# Reshaping a nanobody against an HPt domain

The target is an HPt domain-containing protein from Roseimicrobium: MSATQPAVVDEDQFLQCLTGETEIDQDLLLLSMTQCEEALAAMSQALHSGNDAAWLQATHRARGFCGTMGFARAAHLWNIAEFEAKTPEARSESMAVIRNTVEELRAELRARGYEIPDTCISPS

The starting binder is a nanobody (VHH): QVQLVESGGGLVQPGGSLRLSCVASGFTGSFLINNWFRQAPGKEREFVAGVISEVGYTYYADSVKGRFTVSRDDAKNTVYLQMNSLKPEDTGVYYCKRPSSLLPGALWGQGTQVTVSS

The predicted pose of the binder on its target:
Amino acid sequence: MSATQPAVVDEDQFLQCLTGETEIDQDLLLLSMTQCEEALAAMSQALHSGNDAAWLQATHRARGFCGTMGFARAAHLWNIAEFEAKTPEARSESMAVIRNTVEELRAELRARGYEIPDTCISPS
Amino acid sequence: QVQLVESGGGLVQPGGSLRLSCVASGFTGSFLINNWFRQAPGKEREFVAGVISEVGYTYYADSVKGRFTVSRDDAKNTVYLQMNSLKPEDTGVYYCKRPSSLLPGALWGQGTQVTVSS
């Protein structure tokens, strides 16, 4: 079985989400990264509270969002977190891997010329 | 089979209103992007407005801000474009578009004609 993981960005799917309006696309991608970071925060909270339903809800939402946006590697890893990570240890590990992939995605979007801050979630 | 169908176009005088519908069939999902584009005669297709259903985020081209509103009815798999204060430059064929991982390229509707003329 191939060990090759999906690309960080599925080019064709990613481009289909864009409007062609620079400022709008910038805002959409910032919103997209915010959704990824919020999902990780929700997963962390679910893990620490032992709330299995909240874990499944957060991972399901993130998998769907990333699949739509063409964030293929993240979508793949969130699929694993949703369907395969059953123990607290497996869930903690899946979160660490997903965090690394979100950083890869941030770097990829920056390389494409988008202004993506180090932390997209709104500060208090 | 996944399909997008636009309706609601027509002939209207400047200052008038129209409501376009985009009905999606054969498609299900929790996170959906719906964008409206238009193409005037002799011009390239241009973005008009869009919505991301899961978060309810709407976004608009500068030329239509304050005049057009996107809304949705999730039970009917329908996205609406309410167009108020229409101008002759709004004339064109209006298309809805969804990204699709099931088909090559994006899923586009067939379009609905909007004509703003005195």
């Amino acid at each position: 079985m191939s060990a090759t993981q999906p690309a960080v960005v599925d080019e064709d799917q990613f481009l289909q989400c864009l409007t062609g309006e620079t400022e709008i696309d910038q805002d959409l991608l910032l919103l997209s990264m915010t959704q990824c970071e919020e999902a990780l925060a929700a997963m962390s909270q679910a893990l620490h509270s032992g709330n299995d339903a909240a874990w499944l809800q957060a991972t399901h939402r993130a998998r769907g969002f990333c699949g739509t946006m063409g964030f293929a590697r993240a979508a793949h890893l969130w699929n694993i977190a949703e369907f395969e990570a059953k123990t607290p240890e497996a869930r903690s590990e899946s979160m660490a891997v997903i965090r690394n992939t979100v950083e890869e995605l941030r770097a990829e979007l920056r390389a494409r010329g988008y202004e993506i801050p180090d932390t997209c979630i709104s500060p208090s | 089979q996944v399909q997008l169908v636009e309706s609601g176009g027509g002939l209207v005088q400047p200052g008038g209103s129209l409501r376009l519908s985009c009905v999606a069939s054969g498609f299900t999902g929790s996170f959906l992007i719906n964008n409206w584009f238009r193409q005037a005669p002799g011009k390239e297709r241009e973005f008009v407005a869009g919505v991301i259903s899961e978060v309810g985020y709407t976004y608009y081209a500068d030329s239509v801000k304050g005049r057009f509103t996107v809304s949705r009815d999730d039970a009917k798999n329908t996205v609406y474009l309410q167009m108020n204060s229409l101008k002759p430059e709004d004339t064109g064929v209006y298309y809805c578009k969804r990204p699709s991982s099931l088909l090559p390229g994006a899923l586009w509707g067939q379009g609905t004609q909007v004509t703003v003329s005195s």

The site is mostly helical, taking in target residues Q13, Q16, C17, I24, D27, L28, L31, Q35, H60, R61, G64, F65, G67, T68 and M69, plus loop residues T19 and E21. The binder meets it with all three CDRs and framework residue F47. Numbering runs sequentially along each chain, without an antibody numbering scheme.

All structures and effects on binding described here come from computation, not experiment. Each trial makes substitutions in the best binder so far, the incumbent, and is compared with it.

## 1. What do N35E, Y59N and A106P do together?

The modelled interface deteriorates sharply. In the binder's CDR2, Y59 rests on target T19, I24 and L28, whereas the smaller asparagine reaches only I24. Proline at CDR3 position 106 has no amide hydrogen to donate, and the backbone hydrogen bond to target Q16 disappears. CDR1 position 35 only grazes the target, before and after. Any of the three could be responsible.

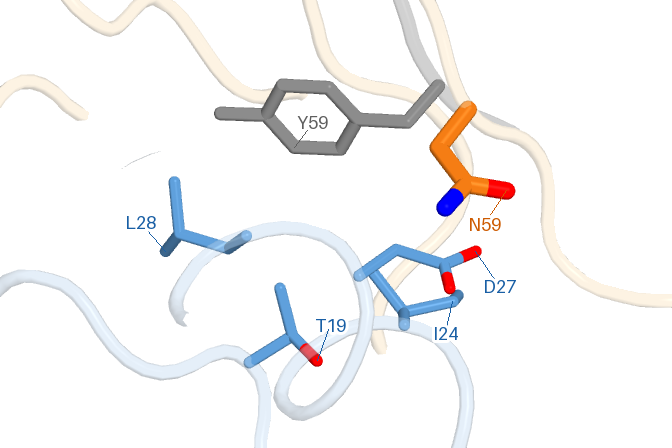
Y59N beside target T19, I24, D27 and L28, with the old side chain gray, the new one orange and target residues blue. In every panel, a dashed line is a polar contact in that particular model; the text counts only contacts that most of the models share.

## 2. How does the binder respond to E54W and V55D?

The modelled interface improves, and this design becomes the incumbent. In CDR2, E54 forms a salt bridge with target R61. Tryptophan gives that up but still lies against R61, adds packing on target F65 and Q35, and hydrogen-bonds to Q35. Binder position 55 remains marginal. Broad aromatic contact may suit this patch better than a charge pair, though the two substitutions are not separated.

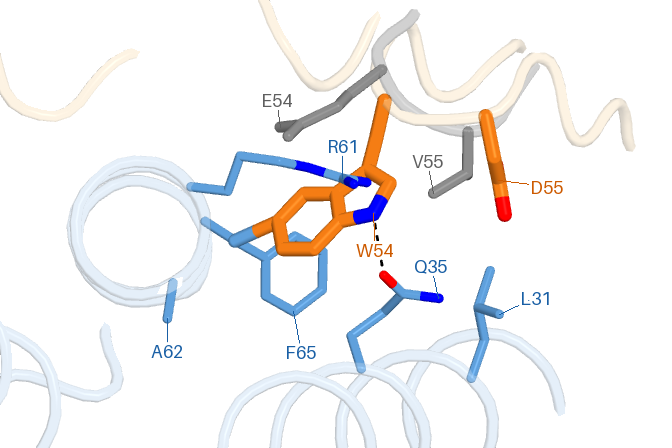
E54W and V55D near target L31, Q35, R61 and F65.

## 3. What comes of I52L, D55E and Y59R?

The modelled interface is about level, so the incumbent stays. Binder L52 touches target L28 as isoleucine does, while E55 brings its negative charge near target E38. R59 keeps only target I24 among the tyrosine's partners. New contacts, from binder F37 to target T19 and binder W54 to target L28, may offset the drawbacks.

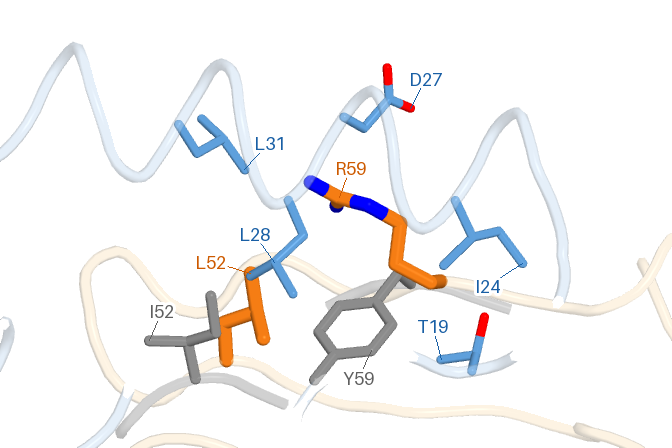
Y59R and I52L with target T19, I24, L28 and L31.

## 4. What is the effect of N35D alone?

The modelled interface deteriorates greatly, and the binder can no longer be placed with confidence. Binder N35 only brushes target C17 and T19, so lost contacts explain little. A negative charge may be unwelcome in this spot, which would also fit the N35E result in trial 1.

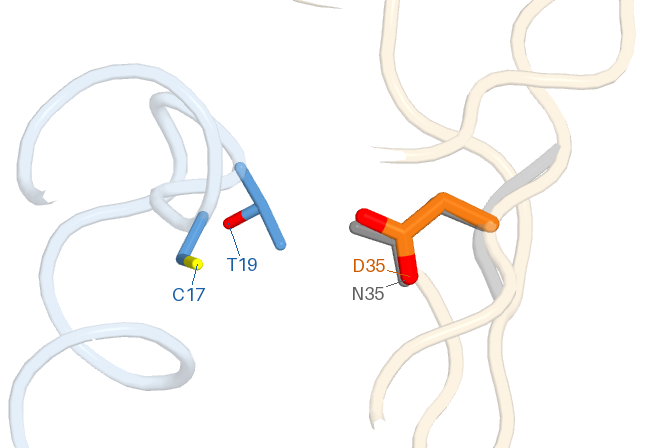
N35D, laid onto the incumbent's pose, beside target C17 and T19.

## 5. What happens with W54F?

Little changes in the modelled interface, and the incumbent keeps W54. Phenylalanine covers the same target residues, Q35, R61 and F65, but cannot hydrogen-bond to Q35. This suggests that the aromatic surface matters more than that bond.

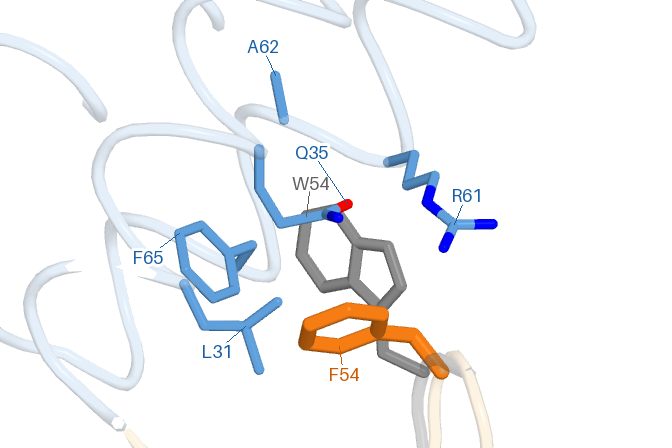
W54F among target Q35, R61 and F65.

## 6. How do N35D and S101T fare as a pair?

A large deterioration of the modelled interface follows, with no reliable pose. In the incumbent, CDR3 residue S101 sits against target G67. Since N35D does similar damage alone, the trial says little about the threonine.

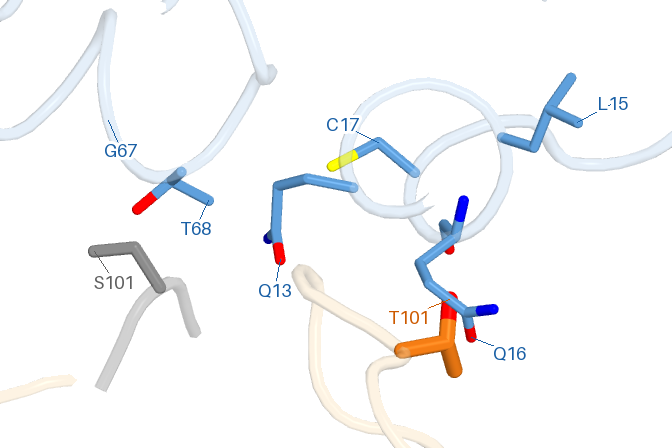
S101T, laid onto the incumbent's pose, near target Q16, C17, G67 and T68.

## 7. Where do I33V and Y59R lead?

The modelled interface deteriorates markedly. In CDR1, I33 presses on target M69, while the shorter valine only skims C17, T68 and M69. Binder R59 again loses target T19 and L28. Because Y59R is also part of the neutral trial 3, suspicion falls on I33V, though the accompanying substitutions differ.

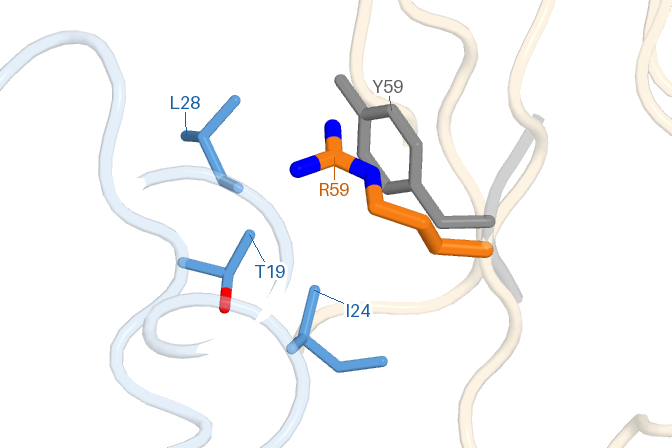
Y59R beside target T19, I24 and L28.

## 8. What follows from W54D and Y57F?

The modelled interface deteriorates. Binder D54 restores a salt bridge to target R61 but gives up the tryptophan's packing and its hydrogen bond to target Q35. Binder F57 lies on target L28 and L31 just as tyrosine does. Losing the ring at position 54 is therefore the likelier cause, in keeping with trials 2 and 5.

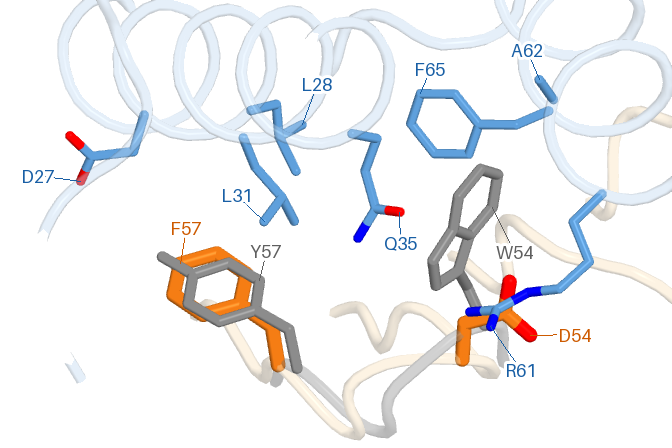
W54D and Y57F with target L28, L31, Q35, R61 and F65.

## 9. What about Y59N with S101T?

Here the modelled interface deteriorates steeply. Binder T101 keeps the contact with target G67, but N59 retains only target I24. Binder I52 and Y57 also leave target L28. Uncovering that hydrophobic side chain may be costly, although neither substitution is tested alone.

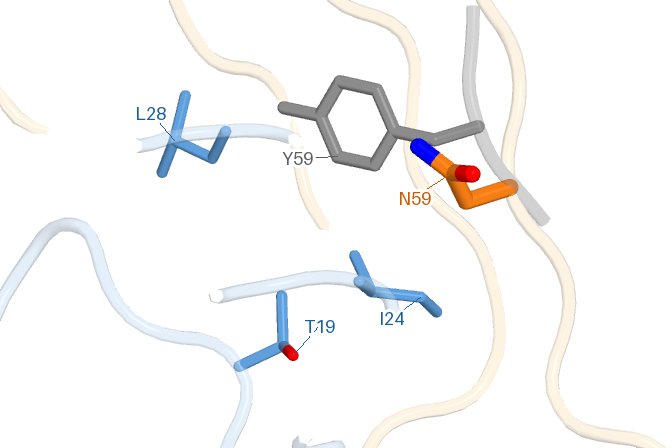
Y59N near target T19, I24 and L28.

## 10. What does G29F do?

The modelled interface improves, making this the new incumbent. Neither glycine nor phenylalanine at this CDR1 position touches the target steadily. Nearby binder F31, however, gains packing on target H60, R61 and G64, while binder L32, I52 and W54 each give up some contact. The effect seems indirect: replacing a flexible glycine may favor a loop shape that seats F31 better.

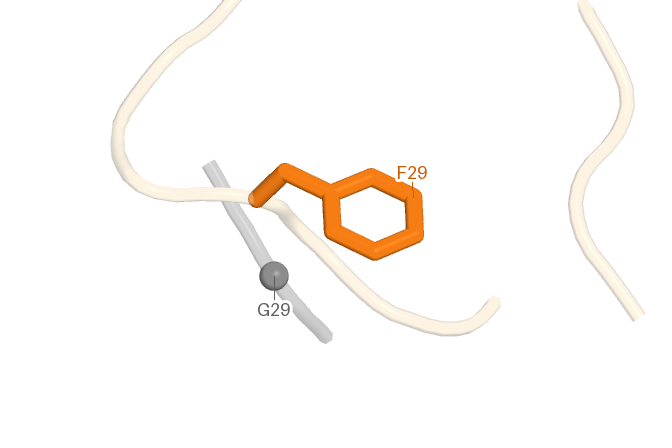
G29F, with no target residue close enough to be drawn.

## 11. How do F31Q, D55H and S100Y turn out?

The modelled interface deteriorates severely, and the pose becomes uncertain. In the incumbent, F31 lies across target H60, R61, G64 and F65, D55 hydrogen-bonds to target Q35, and S100 makes a backbone hydrogen bond to target Q16. Exchanging a well-seated ring for polar glutamine is a plausible cause, but the other substitutions may contribute.

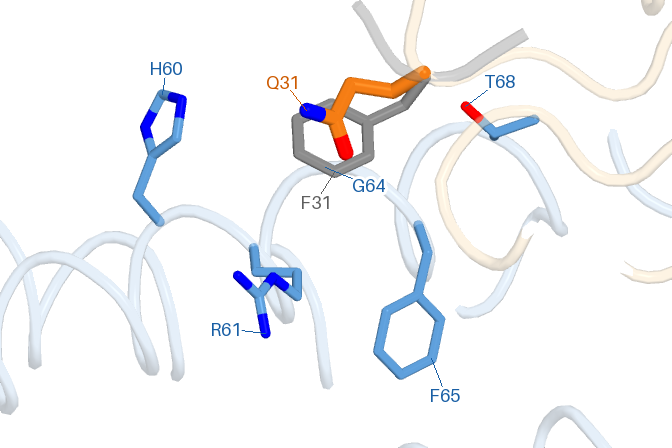
F31Q with target H60, R61, G64, F65 and T68.

## 12. What does I33M do by itself?

It makes the modelled interface deteriorate substantially. Binder I33 now sits against target C17 and T68, whereas methionine keeps C17 and reaches L28 instead of T68. Binder W54 also loses its packing on target T68 and M69 and its backbone hydrogen bond to R61. Taken with trial 7, this hints that the spot needs isoleucine's particular size and shape.

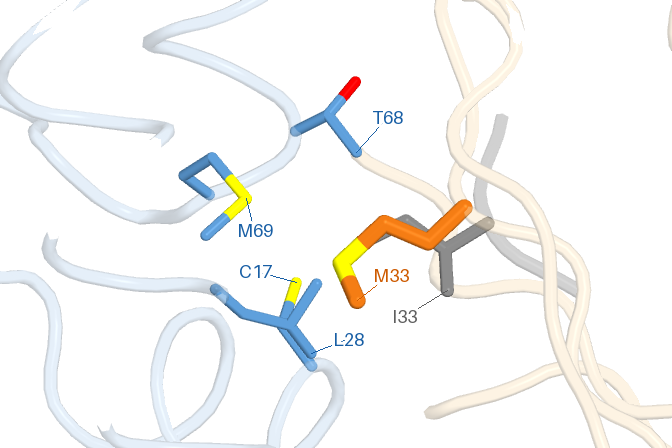
I33M among target C17, L28, T68 and M69.

## 13. And I33M combined with P104R?

Again the modelled interface deteriorates heavily. Binder M33 holds only target C17, and binder F31 slips off target R61, G64 and F65. In CDR3, P104 grazes target D12 and Q16, while arginine finds no lasting partner. I33M alone could account for the result.

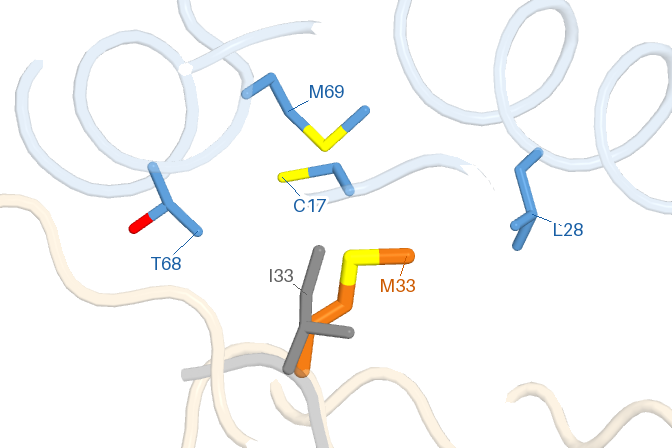
I33M in the double variant, near target C17, L28, T68 and M69.

## 14. What results from N34A, P99V and P104R?

The modelled interface improves, and all three pass into the incumbent. CDR1 position 34 has no steady target contact either way. Binder V99 keeps the proline's contact with target Q16 but not C17, and R104 merely brushes target Q13.

The surrounding CDR3 contacts shift. Binder K97 trades packing on target Q16 for a hydrogen bond, S100 moves its backbone bond from Q16 to Q13, and S101 settles on target G67, while L103 loses a backbone bond to Q16. Removing two prolines may let the loop fit differently, but no single substitution can be credited.

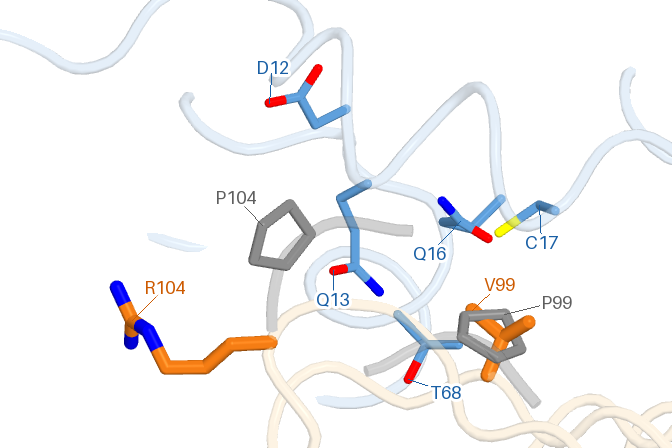
P99V and P104R near target D12, Q13, Q16 and C17.

## 15. What is the outcome of F31L, Y57S and S100G?

The modelled interface deteriorates by a wide margin. Leucine at binder position 31 keeps the backbone hydrogen bond to target T68 but loses the ring's packing on H60, R61, G64 and F65. Binder S57 hardly reaches the target's L31, which tyrosine covers, and G100 preserves the backbone bond to target Q13. The loss of aromatic packing is the likely reason, though its share at each position is unknown.

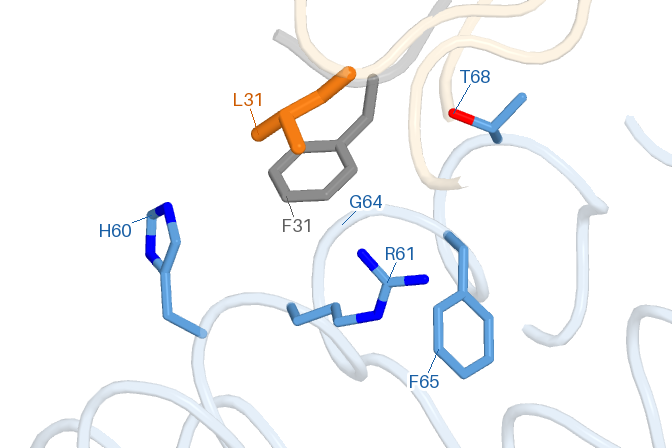
F31L beside target H60, R61, G64, F65 and T68.

## 16. What difference does D55I make?

The modelled interface holds roughly steady, and D55 stays. Isoleucine replaces the aspartate's hydrogen bond to target Q35 with packing on target L31 and Q35. Binder W54 also loses its bond to Q35. The added nonpolar contact may balance the lost polar ones.

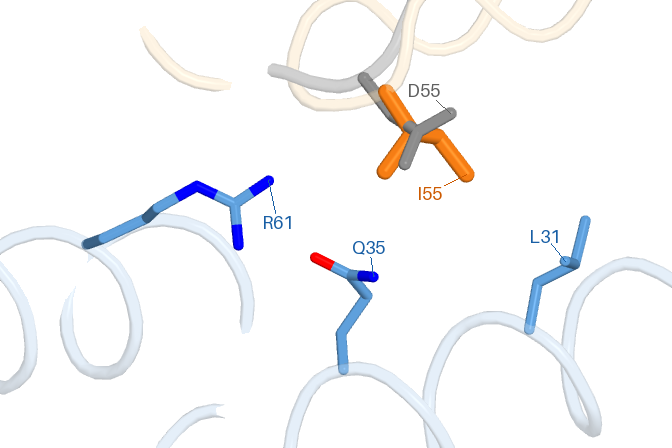
D55I with target L31, Q35 and R61.

## 17. How does D55Y compare?

It leaves the modelled interface about the same, so the incumbent stands. Tyrosine likewise leans on target L31 and Q35 in place of the hydrogen bond. This position apparently accommodates quite different side chains.

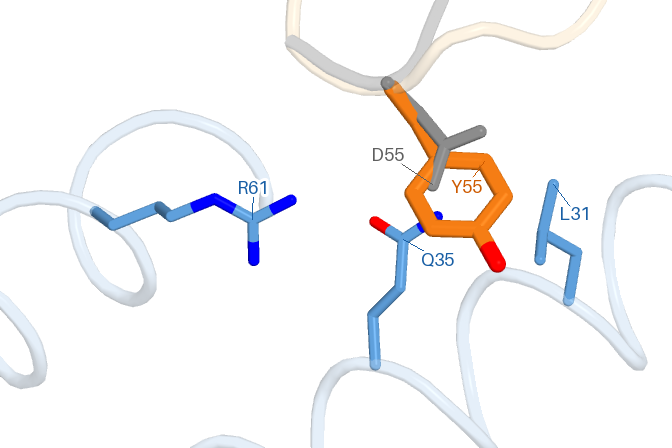
D55Y with target L31, Q35 and R61.

## 18. What do D55L, Y59G and S100D bring?

The modelled interface shows no clear change, and none is carried forward. Binder L55 rests on target L31 and Q35, G59 gives up nearly all the tyrosine's contact with target T19 and I24, and D100 loses the backbone bond to target Q13. Meanwhile binder I52 regains target L28, and Y57 adds packing and a hydrogen bond to target D27. These gains may compensate, so Y59 appears replaceable in some settings.

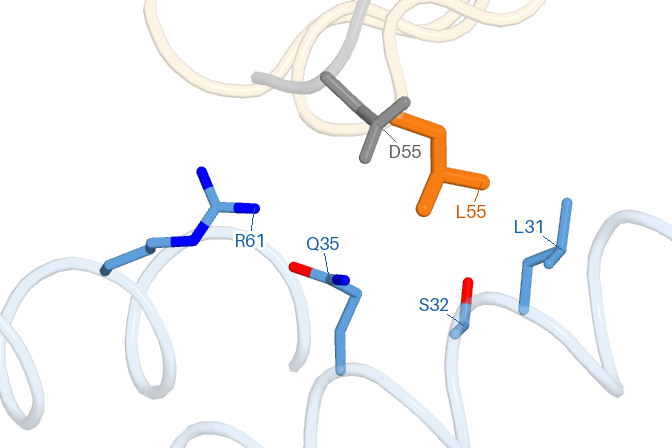
D55L near target L31, S32, Q35 and R61.

## What does this target want from a binder?

The best design comes from trial 14 and carries G29F, N34A, E54W, V55D, P99V and P104R. Its modelled interface is far better than the starting one and is predicted with confidence.

Its sequence is: QVQLVESGGGLVQPGGSLRLSCVASGFTFSFLIANWFRQAPGKEREFVAGVISWDGYTYYADSVKGRFTVSRDDAKNTVYLQMNSLKPEDTGVYYCKRVSSLLRGALWGQGTQVTVSS

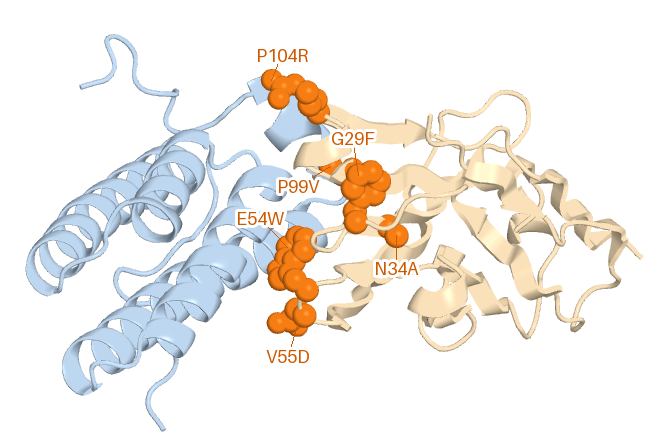
The final complex, with the target pale blue, the binder pale orange and side chains that differ from the start as orange spheres.

The predictions favor aromatic rings on the target surface around R61 and F65. Binder F31 supplies one, supported indirectly by F29, and position 54 supplies another, where tryptophan and phenylalanine fare alike. Isoleucine is favored at binder position 33, against target C17 and T68.

Binder F47, Y57 and Y59 cover target T19, E21, I24 and L31, although F47 is untested and the evidence for Y59 is mixed. CDR3 contributes hydrogen bonds to target Q13, Q16 and T68, largely through backbone atoms. Binder position 55 is permissive, accepting aspartate, isoleucine or tyrosine.

The predictions argue against an acidic residue at binder position 35 and methionine at 33. Less directly, since these substitutions come only in combinations, they also disfavor valine at 33 and giving up the ring at 31 or 54, even for a salt bridge to target R61.